Client: A methionine on a helix, with acidic loops nearby, marks this site on a DUF6894 domain-containing protein from Caulobacter flavus.

The target is: MCSRLSQELRVALYFFHTETADSLADEDGVELPSCIAACEMAIKVAGELMRDGASTFWATRPWKVTVTDGKGLILLEIEICGYAAPAFPH

My starting minibinder, 90 residues long, is: SRLEEMRRQLEALRRKLAVLRRMLEKMEAGESIESALSEADEDLARFLRALPEDFMKAYVRFRIRLGEKRIERLEEKIRRAEEEERRRRQ

Backbone model:
């Protein structure tokens, strides 16, 4: 990730793409003051998706939140996955 | 049933979207940050307090856009499931 000073001075447009049961591209973007803010926003988006989609997660995993810049360069990805252990009754 | 679960999810998404819209209306009307945040749950309010006001609006606008797209996709799935149910009854 960028240095703290660099990140705090870099207001930019960030795009938040989500892949769950549906793939939803962010065509508009979000203007944020730093890469740190974009990273935290990605975490919050992931958390909201998990809260809303608990009943569908196991059938549709893995889920992804991908943050890109205006040129489409991937800046970060969060992949959410889970695995049942052999002891799981199904 | 799966159809009933999808309907419950739709209503939950609509309620969340309504909250987000009220928050944005308050922010755009120039109401205090605490007045706008009174609509949010504790976790969302805590996250938003850490952002400058302009970026708070950007996050809320993104959440509204995401919610609208998710509702549209779920409404399509529900309509499809309802049509399948009617065909099975014929």
């Amino acid at each position: 990730m960028c240095s703290r000073l660099s990140q705090e001075l870099r207001v930019a447009l960030y795009f938040f793409h989500t892949e769950t049961a549906d793939s939803l591209a962010d065509e508009d973007g979000v203007e944020l003051p730093s890469c740190i803010a974009a990273c935290e926003m990605a975490i919050k988006v992931a958390g909201e998706l998990m809260r809303d989609g608990a009943s569908t997660f196991w059938a549709t995993r893995p889920w992804k939140v991908t943050v890109t810049d205006g040129k489409g360069l991937i800046l970060l990805e969060i992949e959410i996955c889970g695995y049942a252990a052999p002891a799981f009754p199904h | 049933s799966r159809l009933e679960e999808m309907r419950r999810q739709l209503e939950a998404l609509r309620r969340k979207l309504a909250v987000l819209r009220r928050m944005l209306e308050k922010m755009e009307a120039g109401e205090s940050i605490e007045s706008a945040l009174s609509e949010a749950d504790e976790d969302l309010a805590r996250f938003l307090r850490a952002l400058p006001e302009d970026f708070m609006k950007a996050y809320v606008r993104f959440r509204i856009r995401l919610g609208e797209k998710r509702i549209e996709r779920l409404e399509e799935k529900i309509r499809r499931a309802e049509e399948e149910e009617r065909r099975r009854r014929q």

Consultant: That is target M41, which meets binder F47, F55, Y59 and F62. Around them, the binder's lysines and arginines pair with target acids. Every structure and outcome here is computed, not measured. Each design is compared with its parent, the best so far.

Client: How does E5R alter the way the binder recognises the target?

Consultant: Predicted recognition is essentially unchanged, so the parent stays. In helix 1, E5 only grazes target S55. Arginine finds no lasting partner, and binder Q9 loses its hydrogen bond to that serine at little apparent cost.

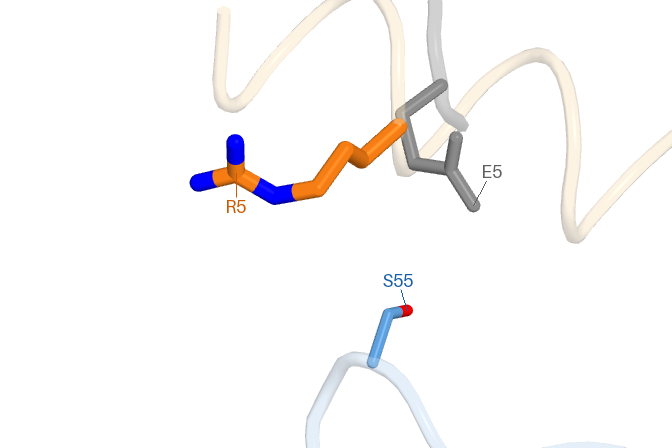
E5R beside target S55, with the old side chain gray, the new one orange and the target blue. These views use one predicted model apiece and draw its polar contacts as dashes; the text counts only contacts that most of the models share.

Client: Consider F47W, R61Q and K77R. Do they raise, lower or preserve binding?

Consultant: They raise predicted binding and are carried forward. In helix 3, F47 lies against target E40, M41 and K44, whereas the broader tryptophan covers target K44 and E48. In helix 4, position 61 has no lasting contact either way, and R77 keeps the salt bridge to target D22. Tryptophan is a plausible contributor, but no design isolates it.

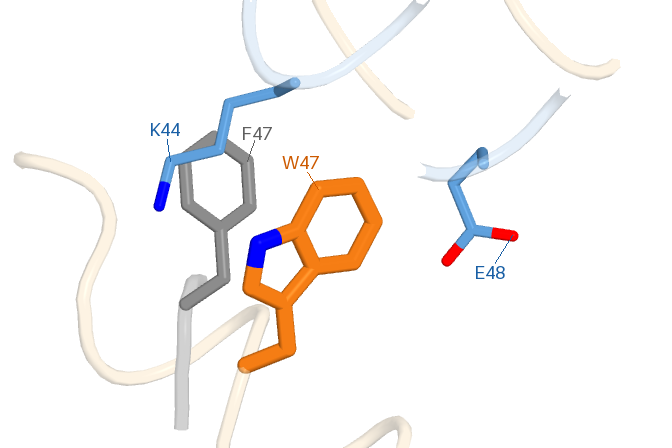
F47W with target K44 and E48, the old binder overlaid on the new pose.

Client: Do R63K and K69R impair binding?

Consultant: Yes, predicted binding is severely impaired. In the parent's helix 4, R63 bridges target E48 and D52, while K69 rests on target L24 and hydrogen-bonds to the backbone of target A25. The variant has no reliable placement. Both replacements keep their charge, so side-chain shape probably matters at one position or both.

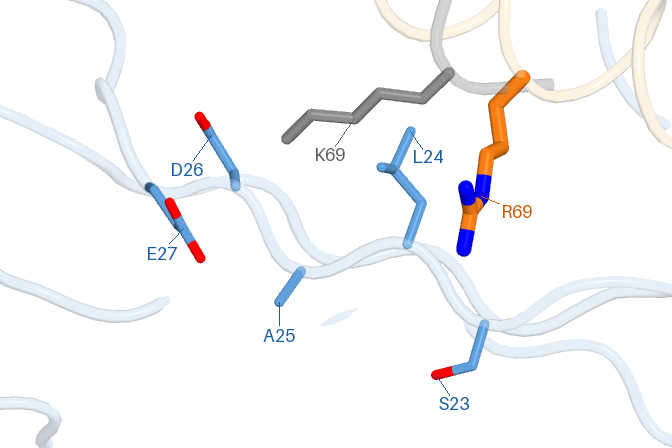
K69R beside the target loop from S23 to E27.

Client: Would the variant with R65V and L66R be preferred over the parent?

Consultant: No, the parent is predicted to bind better. Its R65, in helix 4, pairs with target D26 and D28 and hydrogen-bonds to the backbone of target G29. Valine can do neither. R66 settles against target T18 and L24, and binder K69 trades its backbone bond for a salt bridge to target D28, apparently without making up the loss.

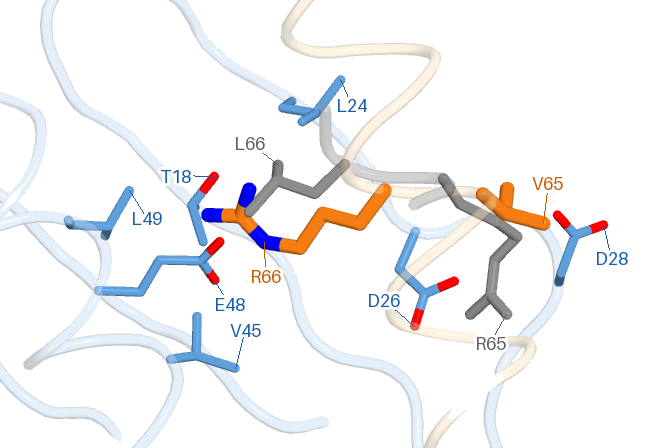
R65V and L66R among target residues including T18, L24, D26 and D28.

Client: Were the binder to carry D43Y and R73E, how would it fare?

Consultant: Likely far worse than the parent, with no dependable modelled arrangement. D43, in helix 3, only brushes target R51, while R73, in helix 4, lies against target D22 and L24. Glutamate may repel that aspartate, though the bulky tyrosine could also be responsible.

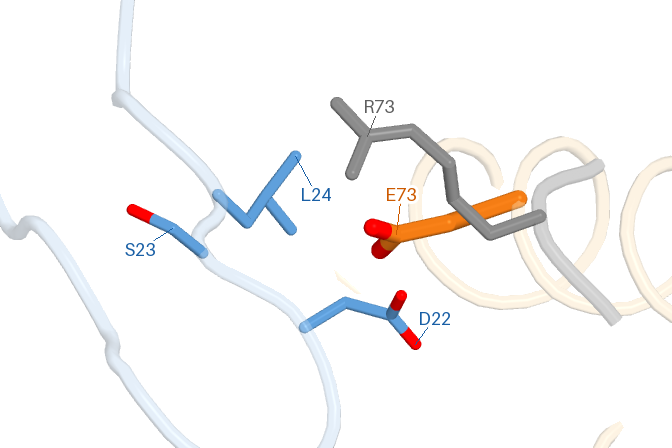
R73E near target D22, S23 and L24.

Client: How do R70Q and R73A alter recognition?

Consultant: Predicted recognition improves, making this the parent. Position 70, in helix 4, gives up a salt bridge to target D52 and lies against target L24, while A73 still touches target D22. Binder Y59 gains contact with target V45, and binder L66 with target L24. Smaller side chains may let the helix seat more snugly, though their shares cannot be separated.

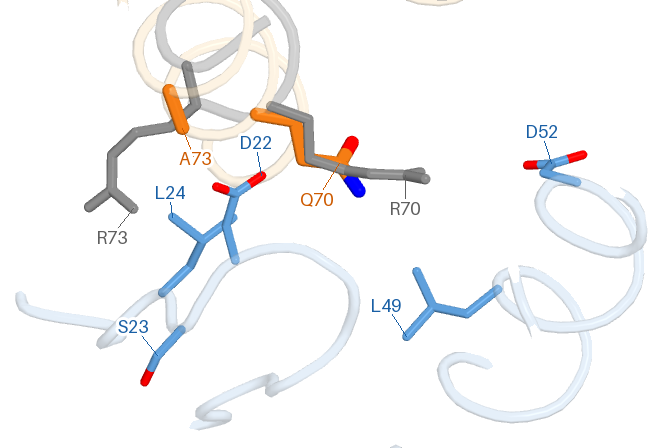
R70Q and R73A with target D22, S23, L24, L49 and D52.

Client: Consider E5Y with A73H. Is binding raised, lowered or preserved?

Consultant: It is predicted to fall sharply. Yet Y5 hydrogen-bonds to target S55 and touches target T56, and H73 reaches target L24 as well as D22. Elsewhere, binder D41 gains a salt bridge to target R51, binder L51 leaves target K44, and binder Y59 shifts from target V45 to M41. Added contacts at the edges may unsettle the centre, but they do not clearly explain so large a drop.

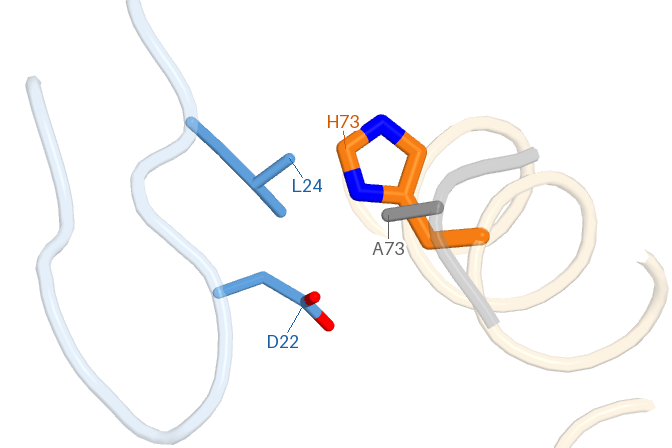
A73H beside target D22 and L24.

Client: Do K16E, F55H and F62H impair binding?

Consultant: Yes, greatly, in the prediction, which yields no trustworthy complex. K16, in helix 1, pairs with target E48 and D52, which glutamate should repel. In helix 4, F55 covers target L32, A37, E40 and M41, and F62 nestles among target F16, D26, V30, M41 and V45. Polar histidine may suit F62's largely greasy surroundings poorly, but no single replacement can be blamed.

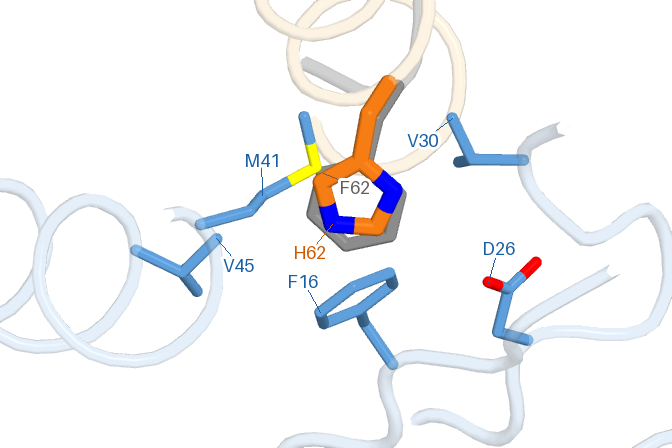
F62H among target F16, D26, V30, M41 and V45.

Client: Would A58F be preferred over the parent?

Consultant: No, the parent is expected to bind far better. A58, in helix 4, lightly touches target V30, E31, L32 and M41. Phenylalanine presses on target E31, while binder L51 and Y59 lose target K44, and Y59 also loses target V45. The ring probably acts as a wedge where there is room only for something small.

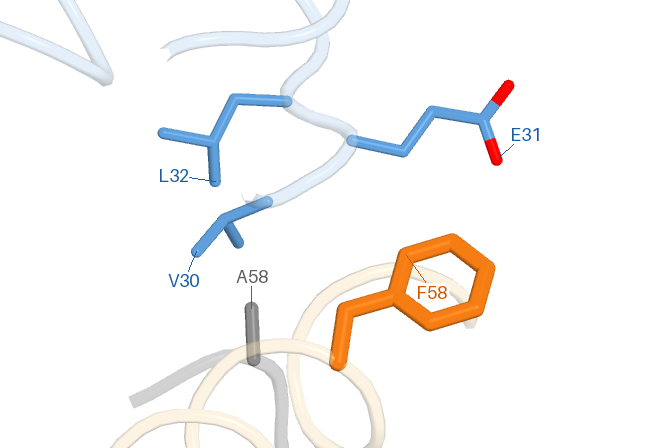
A58F beside target V30, E31 and L32.

Client: Were the binder to carry F55E, how would it fare?

Consultant: Better than the parent, by prediction, so it is kept. Glutamate leaves the ring's contacts with target A37, E40 and M41 and lies along target L32 and P33. Binder Y59 moves from target K44 to M41, binder D41 pairs with target R51, and binder Q9 touches target T56. E55 forms no salt bridge, so the gain may come from the interface resettling.

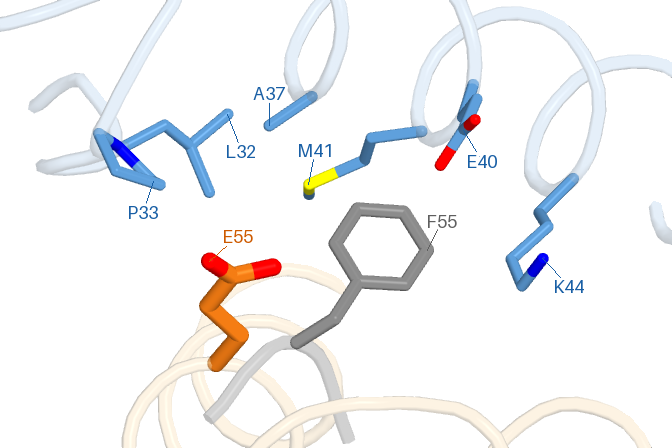
F55E with target L32, P33, A37, E40, M41 and K44.

Client: How do R2L, W47K and K69N alter recognition?

Consultant: Modelled recognition worsens greatly, and the binder sits differently. W47 covers target K44, G47 and E48, whereas K47 pairs with target D28. Position 69 leaves target L24 for target M41 and E48, and position 2, previously free in helix 1, meets target L9. Losing the aromatic ring may help dislodge the binder, though the other replacements confound that reading.

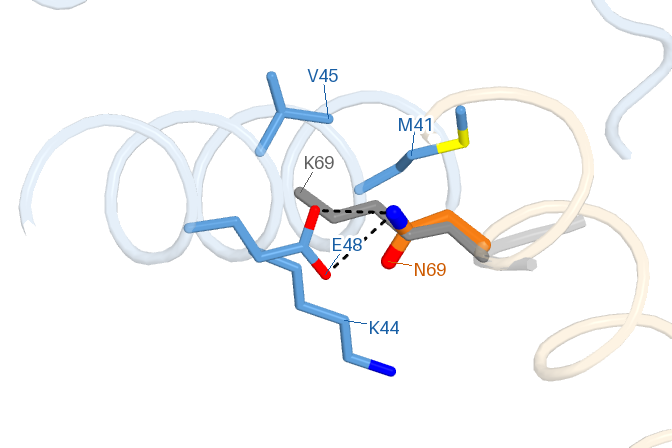
K69N with target M41, K44, V45 and E48, the old binder overlaid on the new pose.

Client: Consider K16R and D43S. Do they raise, lower or preserve binding?

Consultant: They roughly preserve predicted binding, and the parent stays. Arginine keeps lysine's salt bridges to target E48 and D52, suggesting either positive side chain serves. Serine gives up D43's bridge to target R51, and some packing elsewhere goes too, with no evident net penalty.

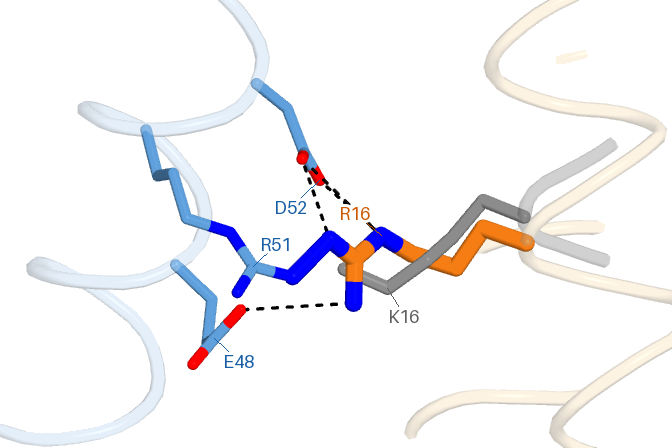
K16R beside target E48, R51 and D52.

Client: Do W47F, R63K and A73L impair binding?

Consultant: Yes, predicted binding suffers heavily, and the binder cannot be placed with confidence. The replacements shrink the ring over target K44, G47 and E48, shorten the side chain bridging target E48 and D52, and add bulk beside target D22. Phenylalanine works at 47 in the starting design, and R63K also appears in an earlier steep loss, so suspicion leans toward R63K without proof.

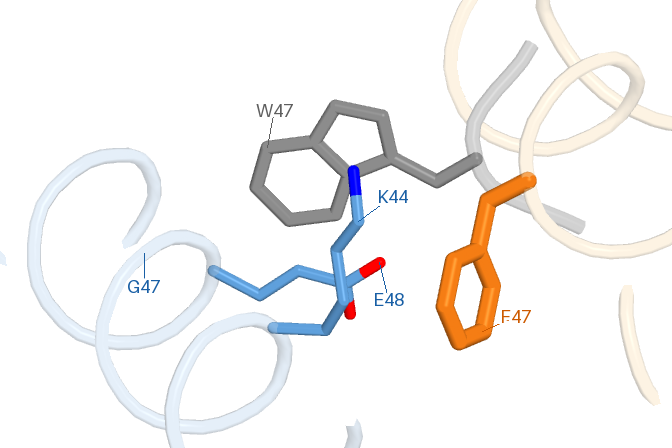
W47F with target K44, G47 and E48.

Client: Would the variant with R2A, E5R and K16R be preferred?

Consultant: No; neither it nor the parent is predicted to bind better, so the parent stays. Position 2 remains free, and R16 keeps the bridges to target E48 and D52. Binder R5, R8 and Q9 gain contacts around target S55, while binder L51 loses target K44 and Y59 its hydrogen bond to target E48. These changes may cancel, or simply matter little.

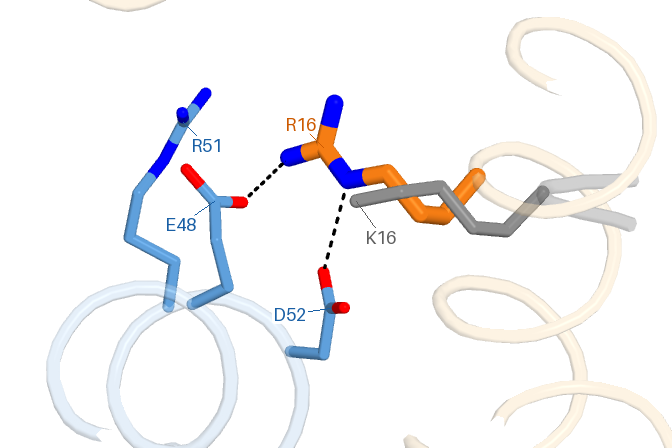
K16R with target E48, R51 and D52.

Client: Were the binder to carry D41S, W47R and R77N, how would it fare?

Consultant: Likely far worse than the parent; no convincing complex emerges from the prediction. D41, in a loop, pairs with target R51, and R77 with target D22, and both lose their charge. Arginine at 47 also swaps a flat ring for a positive charge near target K44. Any of these could contribute.

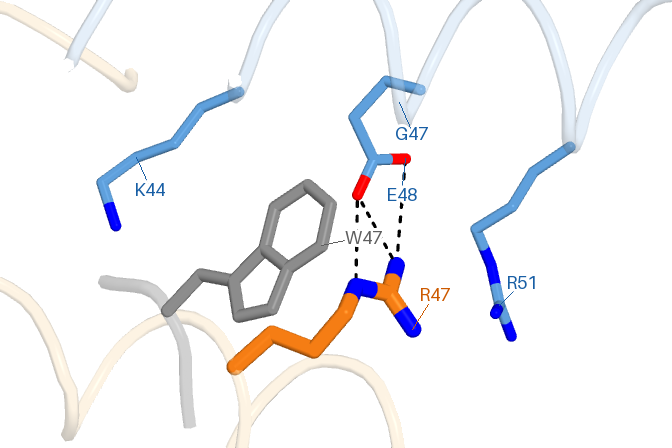
W47R near target K44, G47, E48 and R51.

Client: How do L20F and I33R alter recognition?

Consultant: Predicted recognition improves, and both are carried forward. Neither position 20, in helix 1, nor 33, in helix 2, holds a target contact before or after. Binder D43 gains a salt bridge to target K44, but it and binder D41 approach the like-charged target E48, and binder L51, Y59 and R63 lose some contact. The effect may be indirect; the contacts do not explain it.

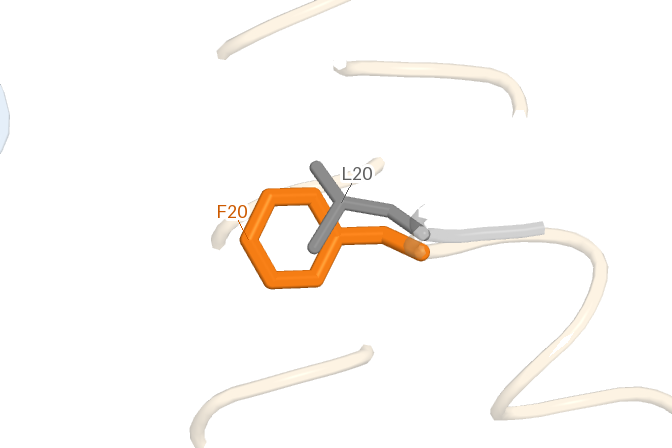
L20F, with no target residue near enough to show.

Client: Consider E39F and E68R. Do they raise, lower or preserve binding?

Consultant: They preserve it, as modelled, and the parent stays. Position 39, in helix 2, and position 68, in helix 4, have no lasting target partner in either form, which fits the outcome.

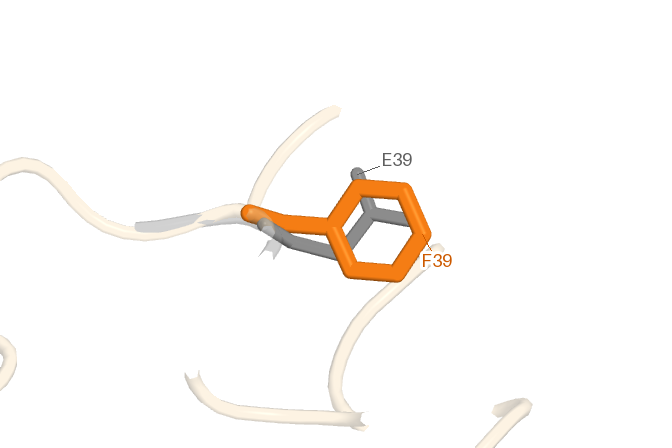
E39F, with no target residue near enough to show.

Client: Which design is best overall?

Consultant: The one carrying L20F, I33R, F47W, F55E, R61Q, R70Q, R73A and K77R. It is predicted to bind far better than the start, with a confidently modelled interface.

Its sequence is: SRLEEMRRQLEALRRKLAVFRRMLEKMEAGESRESALSEADEDLARWLRALPEDEMKAYVQFRIRLGEKQIEALEERIRRAEEEERRRRQ

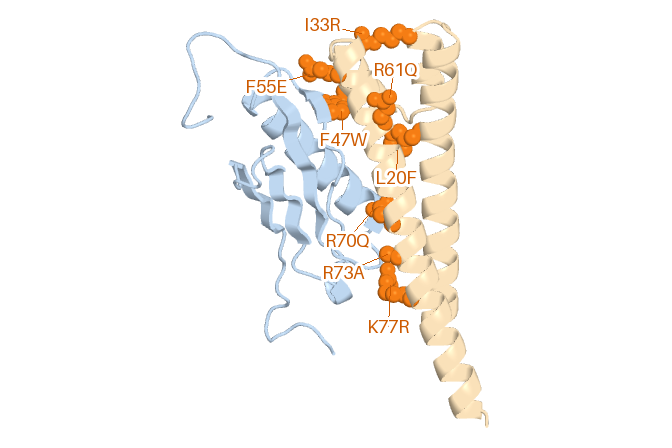
The final complex, with the target pale blue, the binder pale orange and side chains that differ from the start as orange spheres.

Client: What does this target want from a binder?

Consultant: The predictions favor an aromatic centre: binder W47 and Y59 over target M41 and K44, and binder F62 among target F16, V30, M41 and V45. Around it they favor positive side chains facing acids: lysine or arginine at 16 for target D52, R63 for target E48 and D52, R65 for target D26 and D28, and R77 for target D22. Binder K69 holds target L24 and the adjacent backbone, while binder D41 and D43 meet target R51.

They also favor restraint along helix 4: alanine over phenylalanine at 58, glutamate over phenylalanine at 55, and Q70 together with A73. Be wary of a positive charge at 47, lysine at 63, valine at 65, histidine at 62, or an acid at 16 or 73, though each of those warnings rests on combined replacements. Extra contacts around target S55 come with no predicted net gain.